Redesigning a nanobody against a molybdopterin synthase sulfur carrier subunit

The target is the molybdopterin synthase sulfur carrier subunit from a Chloroflexota bacterium: MHDADSNEKVVVYLPAHMRGQAADRSEVFAEPGSLMDIIMSVVQQFPDLESDLLRGIQERDIAIAIDELITENDPTTQVKAGSEIRLLPAIAGG

The starting nanobody, numbered sequentially along its chain, is: QVQLVESGGGLVQAGGSLRLSCTASGYDFIFAFMAWYRQAPGKERELVAAITENNIPMYADSVKGRFTISRDNTKNTVSLQMDSLKPEDTAVYYCNAEAPSSRGYGSDDFWGQGTQVTVSS

Computed backbone of the complex, before any changes:
Amino acid sequence: MHDADSNEKVVVYLPAHMRGQAADRSEVFAEPGSLMDIIMSVVQQFPDLESDLLRGIQERDIAIAIDELITENDPTTQVKAGSEIRLLPAIAGG
Amino acid sequence: QVQLVESGGGLVQAGGSLRLSCTASGYDFIFAFMAWYRQAPGKERELVAAITENNIPMYADSVKGRFTISRDNTKNTVSLQMDSLKPEDTAVYYCNAEAPSSRGYGSDDFWGQGTQVTVSS
């Protein structure tokens, strides 16, 4: 099975302040599955994100939108192929 | 210098409507996303709605179905139509925008000064 087709994956959009830790990419692809698995896949691809991303989600400094809904950060939420996850500031950073 | 200016706040009866607007100036690019936050007295500032450069809206569960975010990239504005307002919606509403990443620039995050929305019973 080839993983070249982005329609079979989940795209994760990073907040702007974290993109420098991901080689200046705004988007990272992961396999569909639980929210936790998807986040860990992003960390595996860009290890420099680990501290800020995991703590931001755990402490609710980062909001997670799946498609059009800003959701609770439930790690067991299942995310389907073709969905978009957006990581947004949840609390004013400034 | 980039500035965001909110307008449209005010006092309204419960069940009423308001339309907030935020206009950006002092720059020449399209923001990666724009958002509305709110902060009620004694509470943390919370994300209410966001909209991407591709016009994909996102809403907090507490406002979905009542609030509508939109943006007009030709006018560099984001708006929040707030219908069926409740006293719980009383807060200072803040406009937020994030510049796109570019080579040689970091992404910049910009905030307005806020506009008061008060919903009375």
């Amino acid at each position: 099975m080839h993983d070249a087709d982005s329609n079979e994956k989940v795209v994760v959009y990073l907040p702007a302040h974290m993109r420098g830790q991901a080689a200046d990419r705004s988007e990272v692809f992961a396999e569909p599955g639980s929210l936790m698995d998807i986040i860990m896949s992003v960390v595996q691809q860009f290890p420099d994100l680990e501290s800020d991303l995991l703590r931001g989600i755990q402490e609710r400094d980062i909001a997670i939108a799946i498609d059009e809904l800003i959701t609770e950060n439930d790690p067991t939420t299942q995310v389907k192929a073709g969905s978009e996850i957006r990581l947004l500031p949840a609390i004013a950073g400034g | 210098q980039v500035q965001l200016v909110e307008s449209g706040g005010g006092l309204v009866q419960a069940g009423g409507s308001l339309r907030l607007s935020c206009t950006a100036s002092g720059y020449d690019f399209i923001f990666a996303f724009m958002a509305w936050y709110r902060q009620a007295p004694g509470k943390e500032r919370e994300l209410v709605a966001a909209i991407t450069e591709n016009n994909i809206p996102m809403y907090a569960d507490s406002v979905k179905g009542r609030f509508t975010i939109s943006r007009d990239n030709t006018k560099n504005t984001v708006s929040l139509q707030m219908d069926s307002l409740k006293p719980e919606d009383t807060a200072v509403y803040y406009c937020n925008a994030e510049a796109p990443s570019s080579r040689g620039y970091g992404s910049d995050d910009f905030w307005g000064q806020g506009t008061q929305v008060t919903v009375s019973s």

Every structure and every effect on binding here is a computational prediction, plausible but not measured.

Step 1 makes the replacements P57L, Y59F and S101I, and the result scores below the starting design, our first reference. In the nanobody's CDR2, P57 only grazes target E68, while Y59 forms backbone-to-backbone hydrogen bonds with target E68 and I70. S101, in CDR3, has no steady contact. The variant cannot be placed reliably on the target, so its contacts offer no explanation, and the reference stands.

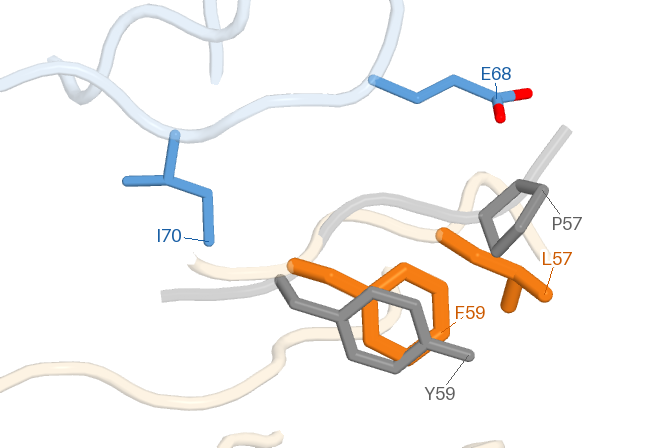
Nanobody Y59F and P57L beside target E68 and I70, with old side chains in gray, new ones in orange and target residues in blue. Here and below, any dashes link polar atoms that lie close in one sampled model; the discussion ignores those that don't recur across predictions.

Step 2 pairs M58L with E98N and scores far above the reference. Leucine at 58 in CDR2 covers the same target residues as methionine: A65, E68, I70, R86 and L88. Being less flexible, it may fill this partly nonpolar patch at a lower entropic cost. In CDR3, E98 merely brushes target H17, whereas the shorter, neutral N98 rests against target P89. Nanobody K64 also gains a salt bridge to target E68. Either replacement could be responsible, and both enter the new reference.

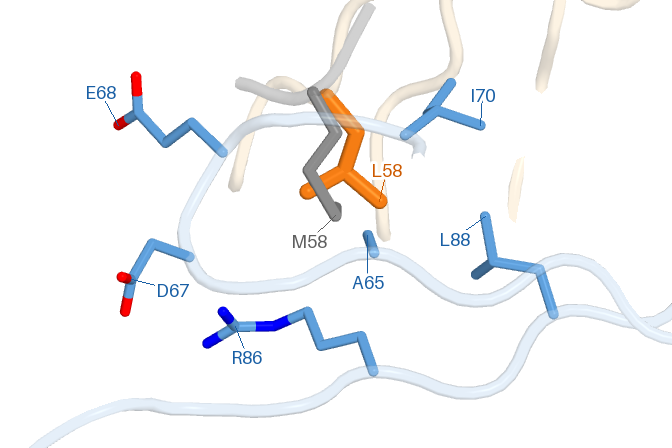
M58L among target A65, E68, I70, R86 and L88.

With T52Q and G106Q, step 3 falls far below the reference. Originally, T52 in CDR2 lightly touches target R86, and G106 in CDR3 lightly touches target H17. Longer side chains might crowd these margins, but the variant's pose is too uncertain to tell. Neither is kept.

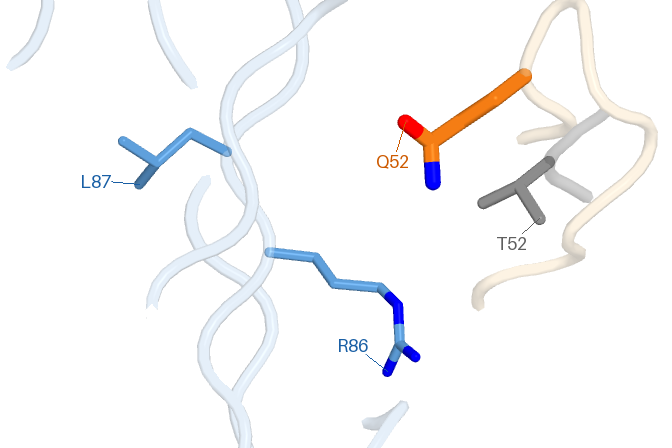
T52Q near target R86 and L87.

Step 4, P100L alone, scores about level with the reference. The CDR3 proline only skims target A16, while leucine lies against both A16 and H17 in the target's helix. Nanobody E53 also picks up a salt bridge to target R19. The added contact brings no clear predicted benefit, so the reference is unchanged.

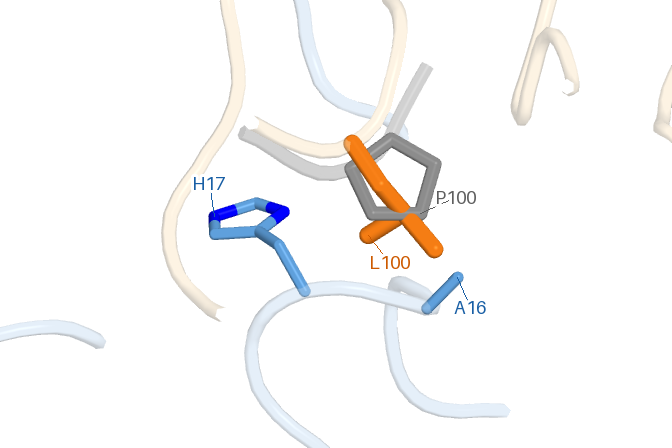
P100L next to target A16 and H17.

Step 5 combines F33G, Y59W and N96M, and scores far below the reference. F33 in CDR1 leans on target L88 and P89, a contact that glycine cannot supply. W59 keeps the backbone hydrogen bonds and adds contact with target E68, while M96 in CDR3 just reaches target A90, where asparagine had no steady partner. Nanobody W111 loses target I91. The lost nonpolar contacts are a likely cause, though no replacement is isolated. All are dropped.

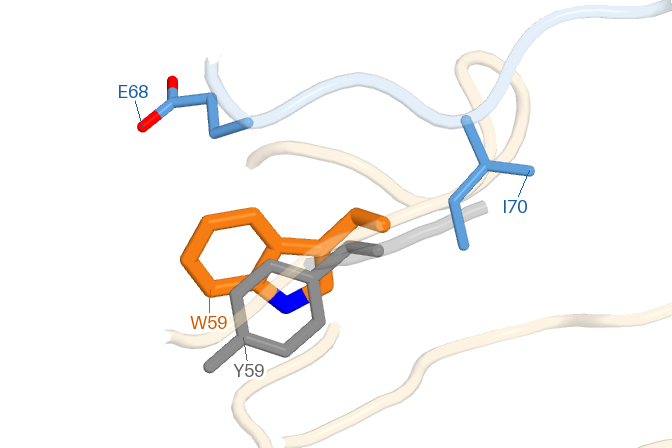
Y59W alongside target E68 and I70.

L58F, Y59F and G106Q make up step 6, which lands far below the reference. No trustworthy pose emerges. A phenyl ring may be too bulky for the patch around target A65, I70 and L88 that L58 occupies, but the other two replacements have each appeared in a losing variant already. The reference stays.

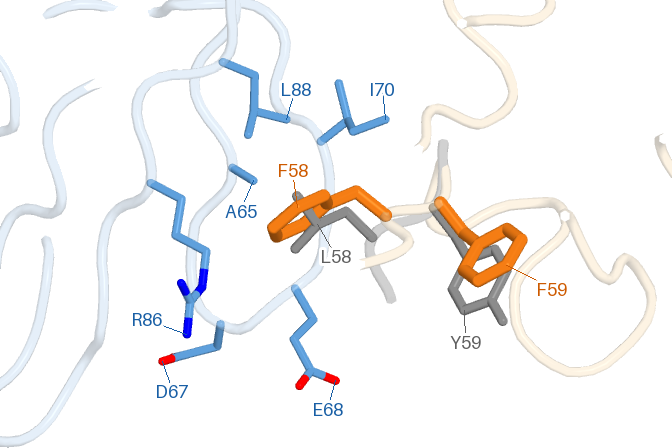
L58F and Y59F facing target A65, E68, I70, R86 and L88.

Step 7 introduces D109F and scores above the reference. The CDR3 aspartate contacts only target I91, whereas phenylalanine spreads across P89, A90 and I91. This stretch has nonpolar side chains, so an aromatic ring plausibly suits it better than a charge that must give up water. Nanobody S107 also gains a hydrogen bond to target H17. This design becomes the reference.

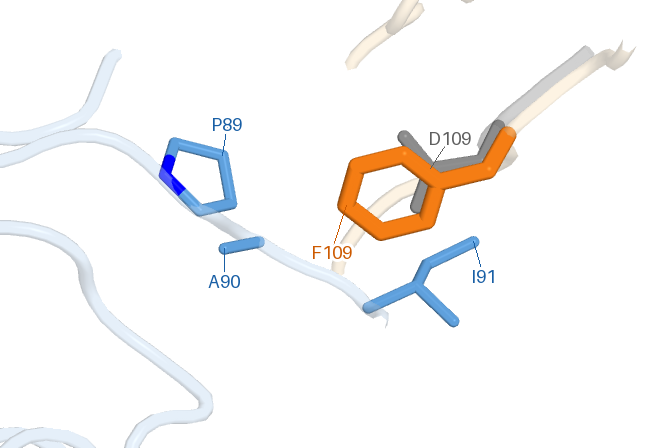
D109F against target P89, A90 and I91.

F109Y, in step 8, scores below the new reference. Tyrosine still meets target P89 and I91 but loses A90, and the hydrogen bond from nanobody S107 to target H17 disappears. The only chemical difference is a hydroxyl, which may shift the ring or sit poorly in nonpolar surroundings. F109 is retained.

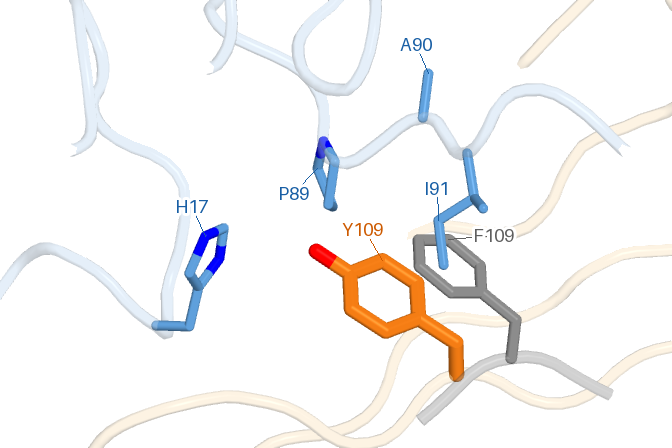
F109Y with target H17, P89, A90 and I91.

In step 9, S107Y scores below the reference. The CDR3 serine's hydrogen bond to target H17 gives way to contact between the tyrosine and target A16. The lost bond may matter, or the large ring may fit awkwardly beside the helix. Serine stays.

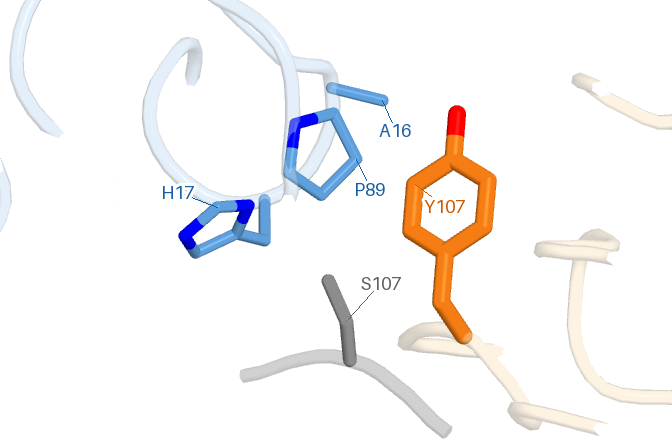
S107Y near target A16, H17 and P89.

Step 10 brings together L58F, Y59M and S107I, and comes in far below the reference. The replacements alter the residue covering the patch around target I70, its backbone-bonded neighbor, and the serine bonded to target H17. With no dependable pose, the blame cannot be divided, although L58F is common to this step and step 6. None is carried forward.

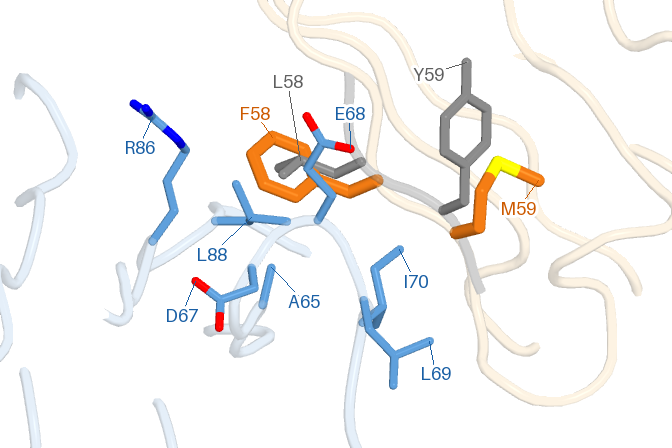
L58F and Y59M by target A65, E68, I70, R86 and L88.

Step 11 tries F33M, A50V and S107A, and scores roughly even with the reference. Methionine keeps the phenylalanine's contacts with target L88 and P89, so position 33 seems not to need a ring. V50 in CDR2, like alanine, only grazes target I70 and L88. A107 gives up the hydrogen bond to target H17, while nanobody Y37 gains contact with target I91. Unless these effects cancel, that bond is dispensable, which makes bulk the likelier problem in step 9. The reference is unchanged.

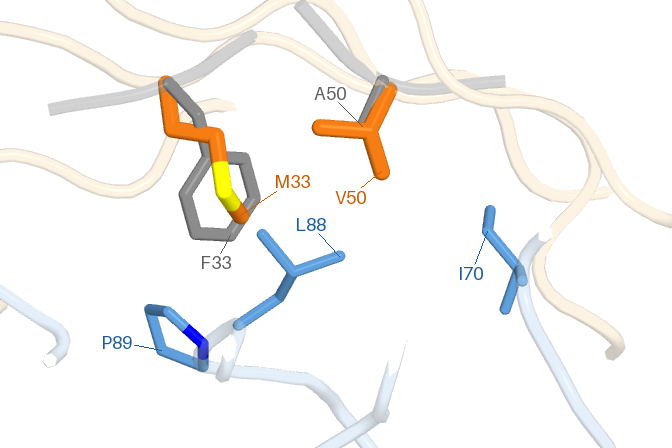
F33M and A50V near target I70, L88 and P89.

With F33L, N55L and P100L, step 12 rises above the reference. L33 preserves the contacts with target L88 and P89, and position 55 in CDR2 has no steady partner before or after. L100 again extends from a light touch on target A16 to firm contact with A16 and H17. Nanobody S107 now rests against H17 without the hydrogen bond. P100L alone made no clear difference in an earlier background, so the gain may come from the other replacements or from the combination. All three pass into the new reference.

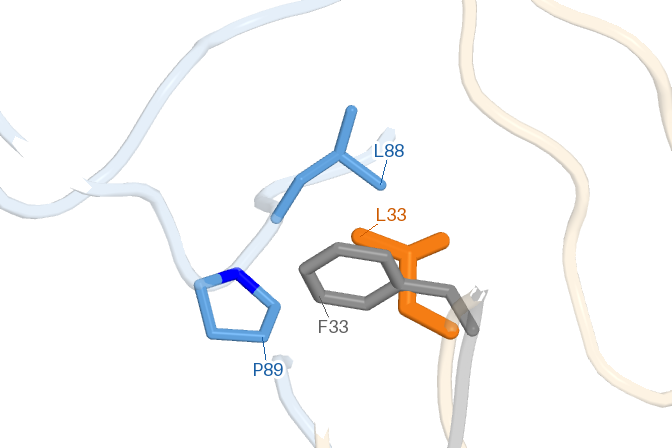
F33L against target L88 and P89.

Step 13, F29G, scores far below the reference. Neither residue at this CDR1 position makes steady contact with the target, so the contacts do not explain the drop. Phenylalanine here often tucks into an antibody's own core, and glycine may leave the loop unsupported. F29 stays.

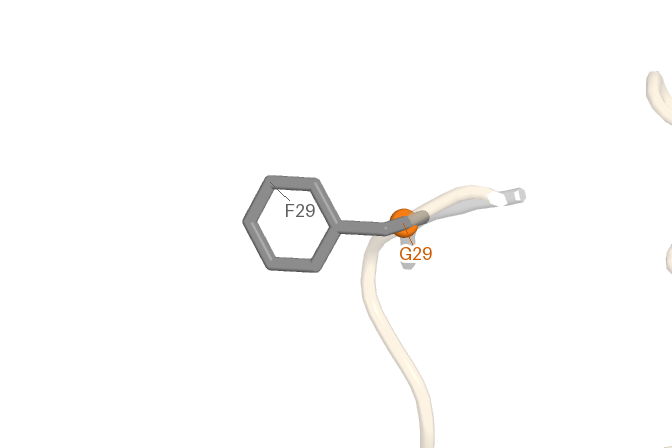
F29G, with no target residue close enough to be drawn.

For step 14, the replacements are A50L and Y59R, and the design scores far below the reference. A50 lightly touches target I70, whereas L50 presses on target L88. R59 keeps the backbone hydrogen bonds to target E68 and I70. Elsewhere in the nanobody, K64 takes over from D61 against target L69, Y105 gains target H17, and L100 loses target A16 and H17. This reshuffling suggests that the nanobody has shifted, perhaps pushed by the larger residue at 50, though the arginine could equally be responsible. Both are discarded.

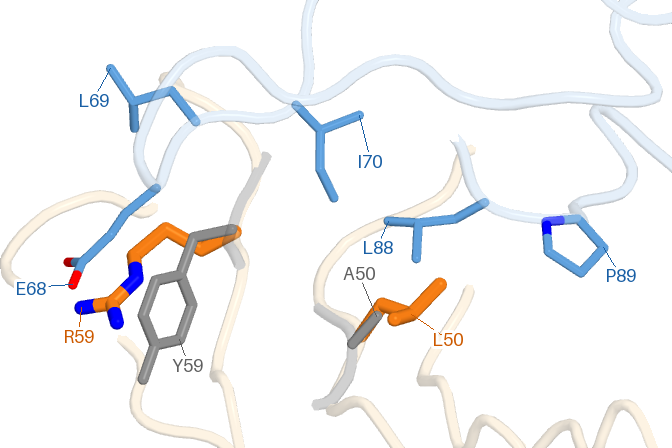
Y59R and A50L near target E68, L69, I70, L88 and P89.

S102P, in step 15, scores about the same as the reference. Neither serine nor proline at this CDR3 position engages the target, and the loop appears to tolerate the stiffer backbone. The replacement is not adopted.

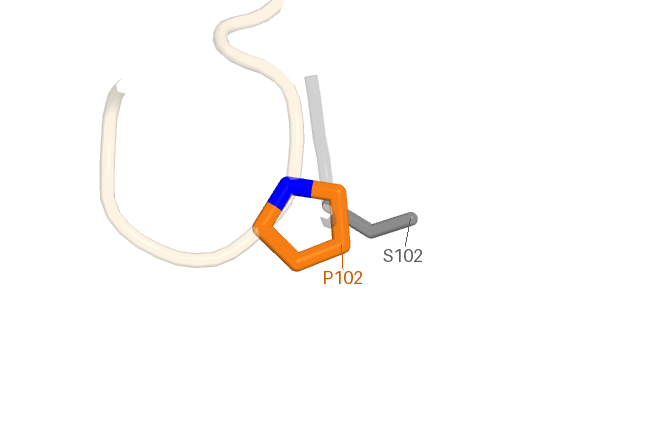
S102P, with no target residue near enough to show.

Step 16 makes N54D and scores on a par with the reference. This CDR2 position has no steady target contact in either form, so the added negative charge seems to have little to attract or repel. The reference holds.

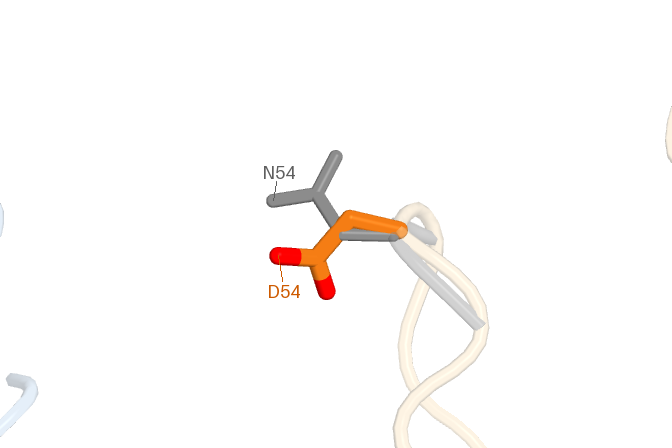
N54D, with no target residue within drawing range.

Step 17 combines L33I and F109T, and scores below the reference. Isoleucine keeps target P89 but loses L88, and threonine keeps only I91 of the target's P89, A90 and I91 stretch. Nanobody L100 also loses target A16. Both new side chains branch close to the backbone and cover less of the nonpolar surface, which probably accounts for the decline, though their shares are unknown. Neither is kept.

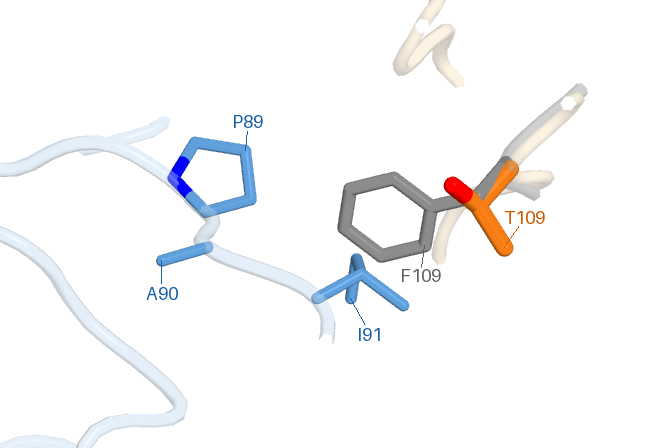
F109T beside target P89, A90 and I91.

The best design overall is the reference from step 12, which carries F33L, N55L, M58L, E98N, P100L and D109F. It scores far above the start, and its interface is predicted with confidence.

Its sequence is: QVQLVESGGGLVQAGGSLRLSCTASGYDFIFALMAWYRQAPGKERELVAAITENLIPLYADSVKGRFTISRDNTKNTVSLQMDSLKPEDTAVYYCNANALSSRGYGSDFFWGQGTQVTVSS

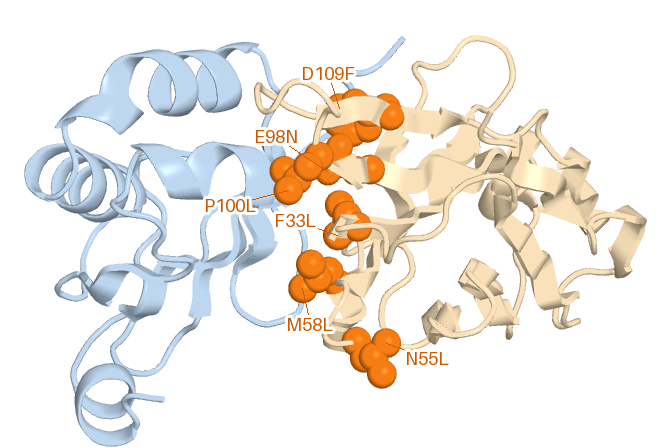
The final complex, with the target in pale blue, the nanobody in pale orange and side chains that differ from the start as orange spheres.

The predictions favor a binder that covers the target's nonpolar stretch from L88 to I91. Phenylalanine at nanobody position 109 has the clearest support, doing better than aspartate or tyrosine. Position 33 appears to want a hydrophobic side chain that reaches both target L88 and P89, such as leucine, methionine or phenylalanine. Nanobody N98 adds contact with target P89, while framework Y37 and W111 hold target I91, with Y37 hydrogen bonding to its backbone.

On the neighboring patch around target A65, I70 and L88, the favored design has leucine at 58, flanked by nanobody L47 on target I70 and I56 on target R86. Nanobody Y59 pairs its backbone with target E68 and I70. Framework K64 and E44 supply salt bridges to target E68 and R60, and nanobody L100 and the small S107 meet the helix at target A16 and H17.

The predictions disfavor tyrosine at nanobody 107 or 109, and glycine at 29, even though that position makes no steady target contact. Glycine or isoleucine at 33, leucine at 50, phenylalanine at 58, glutamine at 106, threonine at 109 and every replacement tried for Y59 appear only in lower-scoring combinations, so they call for caution without being individually ruled out.